# Designing a minibinder against a NIPSNAP domain-containing protein

The target is a NIPSNAP domain-containing protein from Hyphomicrobiales.

Target sequence: MNIAGTGPGVSPGPPVLIPQVHRANDRPFVSTFPKGEAKKETDETMIYELRIYDCLPGRLPALLKRFSDQTLAIWERHGIRQAGFFTTAIGENSNRLTYFLAWESLAEREAKWAAFVTDPAWHRARDESERDGQIIANISSQLLTPTAFSSVR

Starting binder sequence: QIERDPDKMTVDQVEHALLVADDPDAGVSPEDRERLMIKYQKMAAARSDVSEEEIMGFSLAEVLELMLKLRQ

Co-folded model of the target and the binder:
Amino acid sequence: MNIAGTGPGVSPGPPVLIPQVHRANDRPFVSTFPKGEAKKETDETMIYELRIYDCLPGRLPALLKRFSDQTLAIWERHGIRQAGFFTTAIGENSNRLTYFLAWESLAEREAKWAAFVTDPAWHRARDESERDGQIIANISSQLLTPTAFSSVR
Amino acid sequence: QIERDPDKMTVDQVEHALLVADDPDAGVSPEDRERLMIKYQKMAAARSDVSEEEIMGFSLAEVLELMLKLRQ
């Protein structure tokens, strides 16, 4: 009975990073259950942030140690969710750390990242990691939305 | 008419720069971050129905949300 919805989407809410869902919603149309009071939540997926740190020559080990010894625990206190850390086994640049963060919203990112980058514990960790010189040569960041077929959502 | 400023950045370039500017490892001064933010706010106002006066009160997250909506 699903029918063909009438094509054009209607839907709207302005969810932060959730694209307007403009496909046929299934099911919802006629129901034998009482009208649900469940707040209509959008079908939200996480926002992922891909960050890449290119290191100065020989400095990737110091960056990895800063993360494993200090940064991950600090992120846990701030509720920052990591979604994988990788170094390049074969590829464009073997002197980089590639990692993902997962956010429920841009507002969450803004608040938690600001709290993290001003945390004195992190500044001490950064200073300690750089006592033998600068580590990072370049940073990039992208905010990403999983596709509908992604196993990571 | 004015030639394109050699330092003129695209929207994508300004967005990328702002996403990294909050990381102390990026080395972006507060003054440069402020300039990028104002530039981004003006770009967003030019593409939306939010005035420059109003948009100067938006945080980065709010401007990013607006710009994401405008791309859809």

All structures and binding effects here are computational predictions, with no experimental measurements behind them.

## Helix 1 and the target's strand

The first design combines L19Q and E65I. The binder's Leu19, in helix 1, packs against target Ser141 and Leu143 and hydrogen-bonds through its backbone to Arg109. Binder Glu65, in helix 4, rests on target Leu106. Predicted affinity is far lower, and no reliable pose emerges. A polar glutamine may cover Leu143 poorly, though either edit could be responsible.

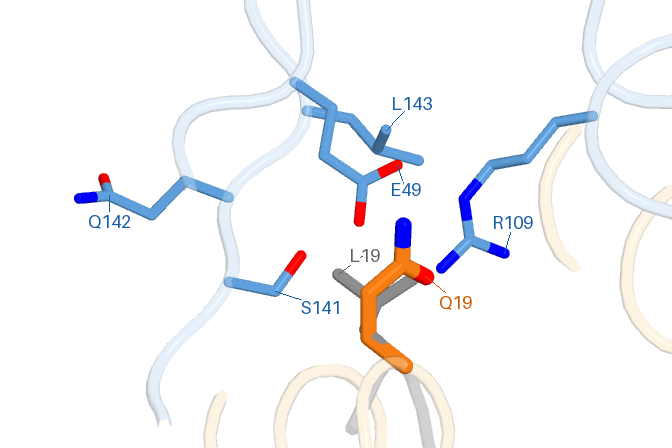
L19Q near target Arg109, Ser141 and Leu143, with the old side chain gray, the new one orange and target residues blue. Throughout, dashed lines are the polar contacts of just the one model drawn; a bond that most other predictions lack is treated as absent in the text.

L19K comes next, with V20D at a binder valine that lies against target Ile139 and Ser140. The design falls far behind in the prediction and has no dependable placement. Burying charges where hydrocarbon once packed probably costs too much, since charged groups must shed their water.

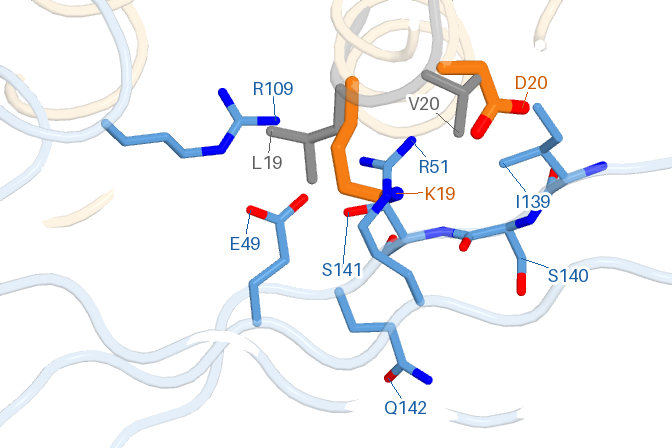
L19K and V20D beside target Arg109, Ile139, Ser140 and Ser141.

V20T changes the same valine, while D22S replaces a helix 1 aspartate that only grazes target Trp113 and Val117. By the model, binding is much less likely, and the pose is uncertain. Threonine is shaped like valine but swaps a methyl for a hydroxyl, so Ile139 may need a fully nonpolar neighbor. The serine's share is unknown.

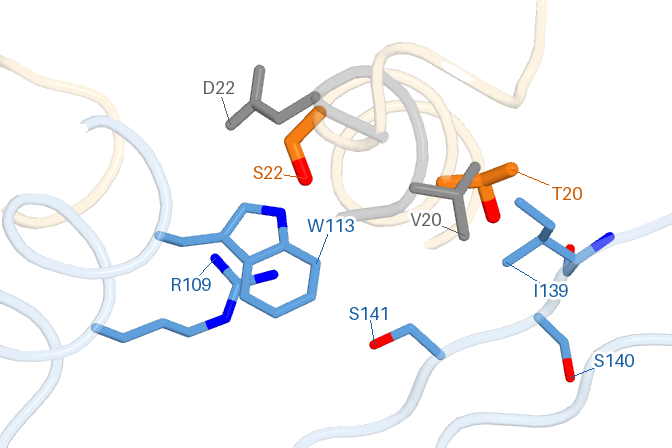
D22S and V20T with target Arg109, Trp113, Ile139 and Ser140.

## Helix 4 and the flanking loops

The next design carries D22M, S59R and A61M. Beyond the light contacts of Asp22, these touch a second patch: binder Ser59, in a loop, hydrogen-bonds to target Glu110, and Ala61, in helix 4, packs on Leu106 and Glu110 while its backbone bonds to Glu110. Binding is predicted to be much weaker, with no settled pose. Arginine could pair with glutamate, but long side chains may crowd this close approach.

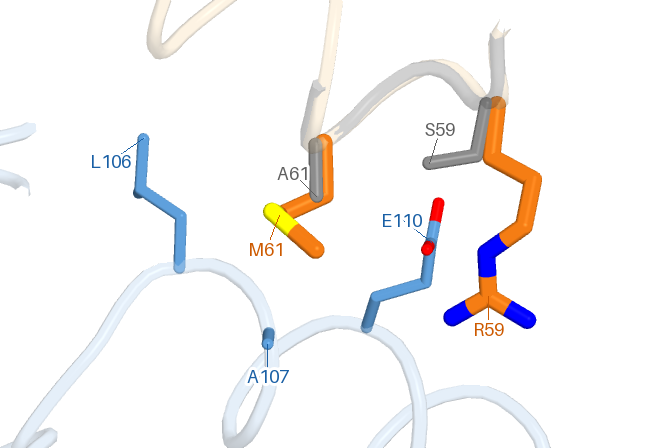
A61M and S59R near target Leu106, Ala107 and Glu110.

D22F, A61S and E65F revisit the residue beside target Trp113 and the helix 4 pair on Leu106. This design comes out behind in the prediction. The binder shifts: its Phe22 just brushes Val117, Ser61 keeps alanine's contacts and adds a hydrogen bond to Glu110, and Phe65 reaches target Phe33 and Ala38 as well as Leu106. Binder Phe58 and Glu62 also meet target Lys35. These added contacts do not explain the loss.

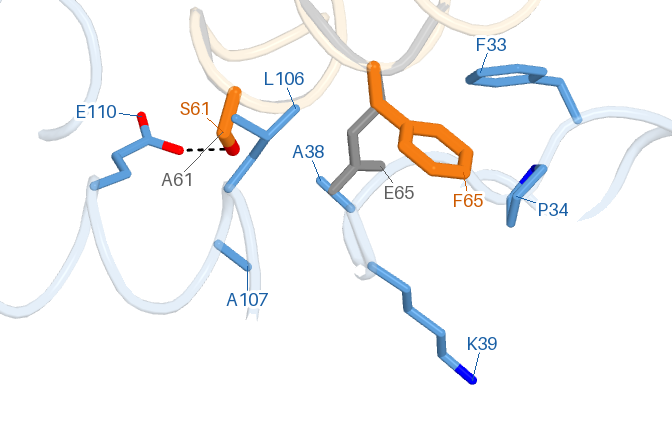
E65F and A61S among target Phe33, Ala38, Leu106 and Glu110.

D23Y and P24I alter the loop after helix 1, alongside A61Q at the Glu110 patch. Binder Asp23 forms a salt bridge with target Arg51, hydrogen-bonds to Tyr53 and touches Ile139. Pro24 packs on Val117 and Trp122, with a backbone bond to Arg126. Predicted affinity drops steeply, and the model cannot place the binder with confidence. Losing the carboxylate that meets both Arg51 and Tyr53 is a plausible cause.

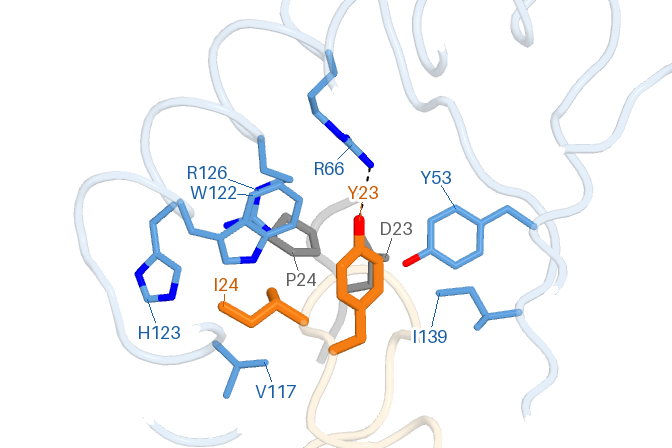
D23Y and P24I with target Tyr53, Val117, Trp122, Arg126 and Ile139.

L19Y and S59K replace the leucine on target Leu143 and the serine bonded to Glu110. The design is far less likely to bind, by the model, and its pose is unresolved. Tyrosine may fit the leucine's space badly, and again a positive charge near Glu110 brings no evident rescue.

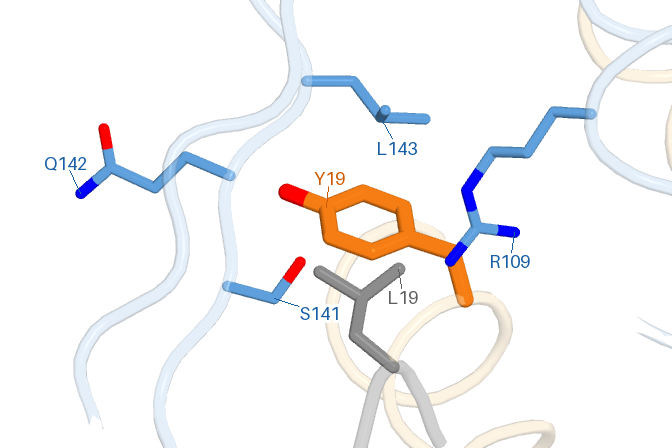
L19Y beside target Arg109, Ser141, Gln142 and Leu143.

## The periphery and the central contacts

D7E, in the binder's first loop, and R33Q, in helix 2, change residues with no lasting target contact. This design comes out ahead in the prediction and becomes the baseline. Neither new residue holds on to the target, but binder Leu19 now also packs on Gln142, and Asp22 gains a salt bridge with Arg109 and a hydrogen bond to Trp113. The effect seems indirect, perhaps a small adjustment of helix 1.

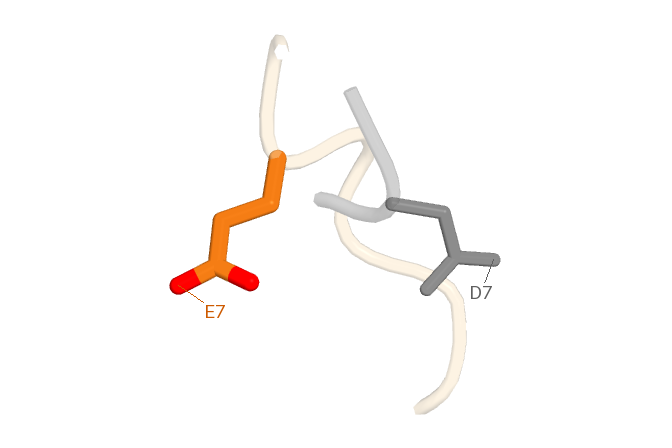
D7E, with no target residue close enough to be drawn.

On this baseline, L19R and D23W replace the leucine spanning target Ser141 to Leu143 and the aspartate paired with Arg51. Much weaker binding is predicted, without a trustworthy pose. Arginine brings charge to a packing site near target Arg109, and tryptophan cannot form the salt bridge, so both edits are suspect.

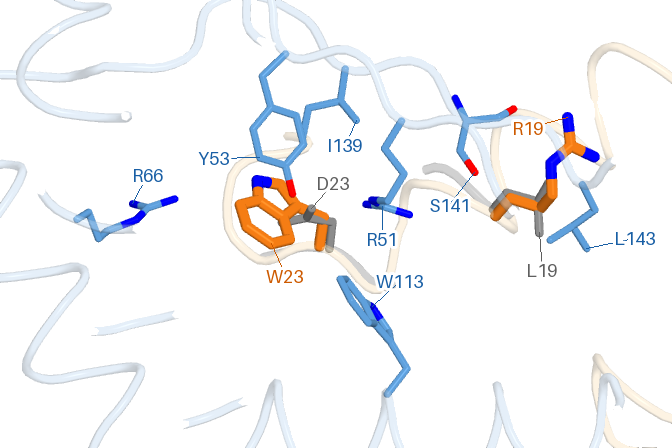
L19R and D23W near target Arg51, Tyr53, Ser141 and Leu143.

P24N removes the proline on target Val117 and Trp122, and E65D shortens the glutamate on Leu106. The design lands far behind in the prediction. Binder Asn24 hydrogen-bonds to Trp122 and keeps the backbone bond to Arg126, but loses proline's packing. Asp65 hardly reaches Leu106. Reduced nonpolar contact may be the cost, though the pair does not show which site matters more.

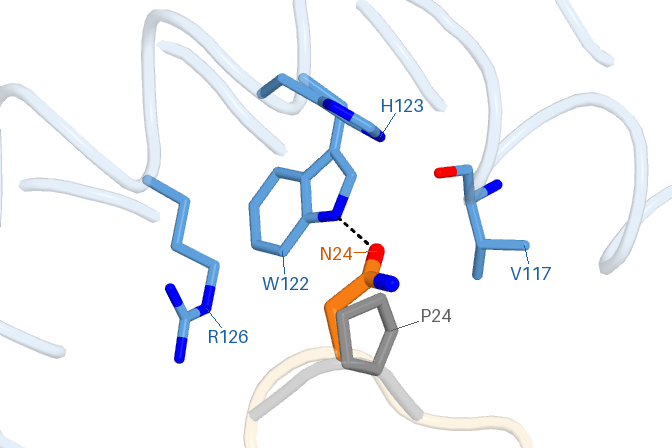
P24N with target Val117, Trp122, His123 and Arg126.

L19F and D23N return to the binder's contacts with target Leu143 and Arg51, joined by L64N at a helix 4 leucine that skims Leu106 and Leu143. Predicted affinity is much lower, and no convincing pose appears. Asparagine keeps aspartate's size without its charge, which suggests that the charge matters. Phenylalanine's rigid ring or the polar Asn64 could also be at fault.

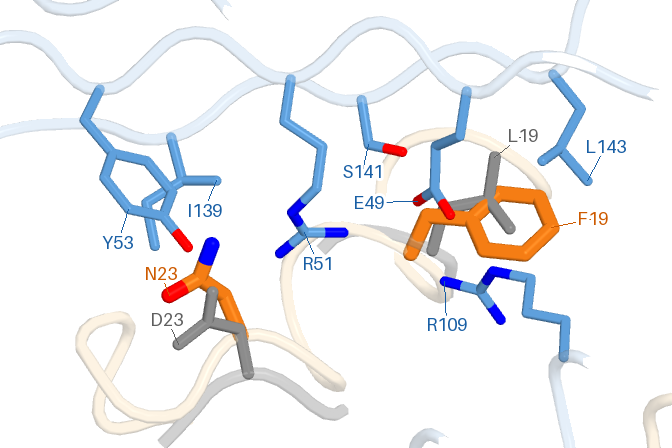
L19F and D23N beside target Arg51, Tyr53, Ser141 and Leu143.

## Along helix 1 and its neighboring sites

H16E replaces a helix 1 histidine that packs on target Ser140 and Ser141 and hydrogen-bonds to the Ser141 backbone. D49G, in a loop, and E62K, in helix 4, change residues without steady target contacts. The design is predicted to bind more tightly, and all three edits enter the baseline. Binder Glu16 only brushes Ser141, while Gly49 and Lys62 make no stable contact. Val20 gains packing on target Ser141 and Pro24 on His123, but Asp22 loses its bonds to Arg109 and Trp113. This exchange offers no clear explanation for the gain.

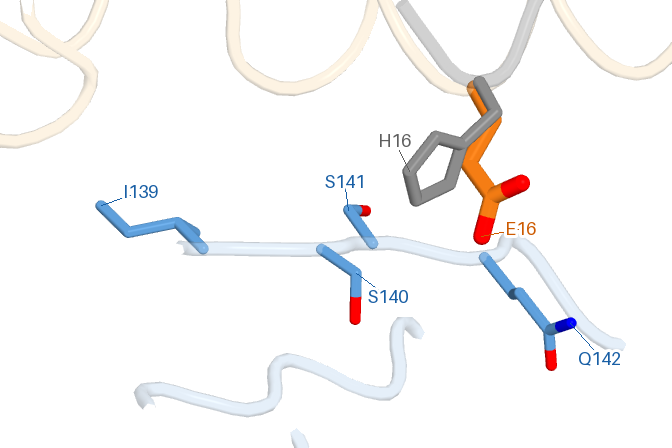
H16E next to target Ile139, Ser140, Ser141 and Gln142.

D22E lengthens the aspartate, which now merely grazes target Trp113 and Val117, and D32Y changes a helix 2 residue with no regular target contact. Predicted affinity is higher, so this becomes the baseline. In a shifted pose, binder Glu22 forms a salt bridge with Arg109 and a backbone bond to Trp113, while Tyr32 stays uninvolved. Binder Gln1 now hydrogen-bonds to target Asn138 and the Ile139 backbone and packs on Ile139. The latest packing gains of Val20 and Pro24 disappear, as does Leu19's backbone bond to Arg109. Glutamate's longer reach may help, but its effect is not isolated.

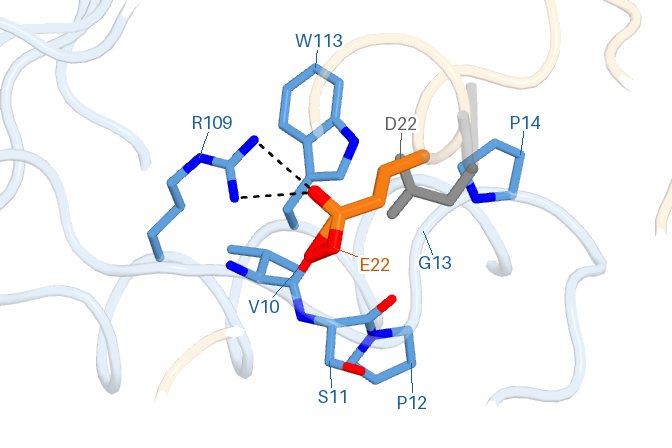
D22E with target Arg109, Trp113 and the stretch from Val10 to Pro14.

A26P changes a binder loop alanine at the edge of target Ile139, and E65K reverses the charge of the residue on Leu106. By the model, this design is much less likely to bind. Pro26 packs on Ile139, but Lys65 scarcely meets Leu106. The pose moves, costing binder Pro24 its packing on Trp122, Gln1 its packing on Ile139 and Glu22 its bond to Trp113. Proline's restricted backbone may disturb the loop, or lysine may unsettle helix 4.

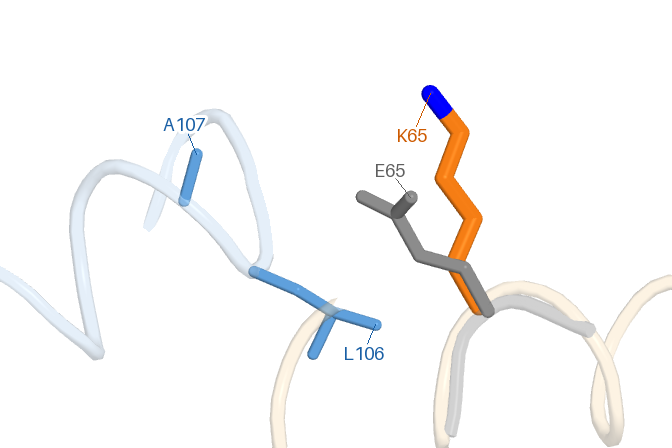
E65K near target Leu106 and Ala107.

E22I gives up the glutamate paired with target Arg109, P24N replaces the proline on Val117 and Trp122, and L60H changes a helix 4 leucine lightly touching Glu110. The prediction is about level, and the baseline stays. With the binder repositioned, its Ile22 packs on Ala114 and Val117, Asn24 bonds to Trp122 and Arg126, and His60 makes a backbone bond to Glu110. Hydrogen bonds from binder Gln1 to Asn138, Glu16 to the Ser141 backbone and Asp23 to Tyr53 are lost. Gains and losses may cancel. Asn24 is tolerated here, perhaps because Ile22 takes over the packing on Val117.

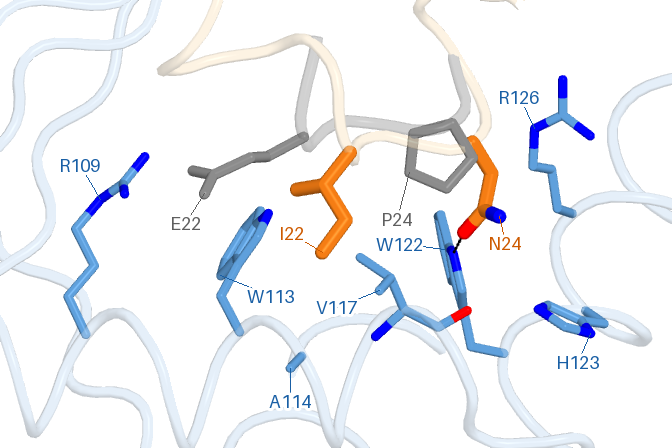
E22I and P24N among target Arg109, Ala114, Val117, Trp122 and Arg126.

## The acidic loop and the Glu110 patch

Q1Y, D23W and D25Q change the binder's contacts with target Asn138 and Ile139, with Arg51 and Tyr53, and with Arg66 and Arg126, respectively. Binder Asp25 forms salt bridges to those last two arginines and packs on Ile136, although the like-charged Glu130 is close. The design is predicted to bind far more weakly and finds no reliable pose. Neutralizing both aspartates probably leaves this arginine-rich surface without suitable partners.

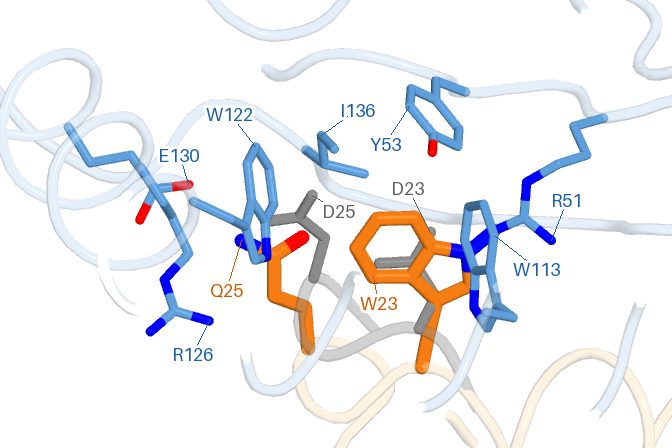
D23W and D25Q with target Arg51, Tyr53, Arg126, Glu130 and Ile136.

E22Y and S59H replace the binder's partners for target Arg109 and Glu110, while G57M changes a helix 3 glycine with no consistent target contact. Predicted affinity falls sharply, and the placement is uncertain. Isoleucine was tolerated at position 22, so the lost charge alone is an unlikely explanation. Ring bulk at either site, or losing glycine's backbone freedom, may matter more.

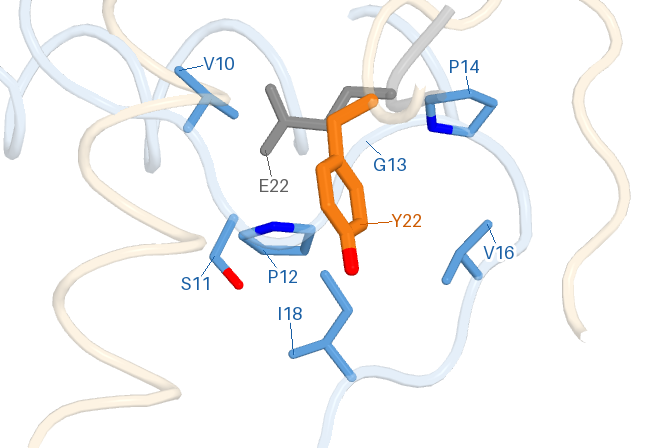
E22Y near target Val10 to Pro14, Val16 and Ile18.

E16A removes the glutamate that hydrogen-bonds to the target's Ser141 backbone in this baseline, and A61K enlarges the alanine against Leu106 and Glu110. The design comes out far behind in the prediction. Binder Ala16 has only slight contact with Ser141. Lys61 packs on Leu106, Ala107 and Glu110 but forms no salt bridge and loses the backbone bond. The pose shifts, and Glu22 lets go of Arg109 and Trp113. Lysine may pry the surfaces apart, with the missing Ser141 bond possibly adding to the loss.

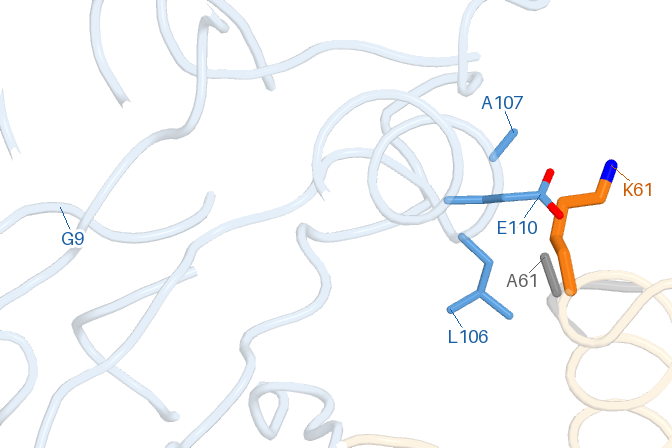
A61K beside target Leu106, Ala107 and Glu110.

## What the target asks of a binder

The best design carries D7E, H16E, D22E, D32Y, R33Q, D49G and E62K. It is predicted to bind far more tightly than the start, with a confidently modelled interface.

Final binder sequence: QIERDPEKMTVDQVEEALLVAEDPDAGVSPEYQERLMIKYQKMAAARSGVSEEEIMGFSLAKVLELMLKLRQ

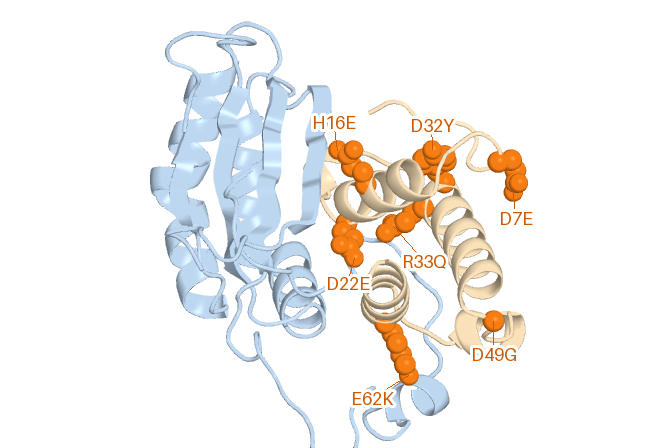
The final complex, with the target pale blue, the binder pale orange and side chains that differ from the start as orange spheres.

Every design changes several residues, so preferences at single positions are inferences. The predictions favor an aliphatic pair, binder Leu19 and Val20, against the target strand from Ile139 to Leu143. They also favor an acidic loop, with Asp23 meeting target Arg51 and Tyr53 and Asp25 meeting Arg66 and Arg126. Between these, Pro24 covers target Val117 and Trp122, though asparagine is tolerated in one combination. Binder Glu22 suits target Arg109, with isoleucine a possible alternative, while Gln1 and Glu16 supply hydrogen bonds along the strand.

At target Leu106 and Glu110, the predictions favor keeping the small binder residues Ser59 and Ala61, along with Glu65. They disfavor polar, charged or aromatic replacements for Leu19, a polar residue at 20, loss of the loop's negative charges, and bulky or basic side chains at 59 and 61. Extra contacts alone do not ensure higher predicted affinity, and every design that comes out ahead keeps these central residues while editing around them.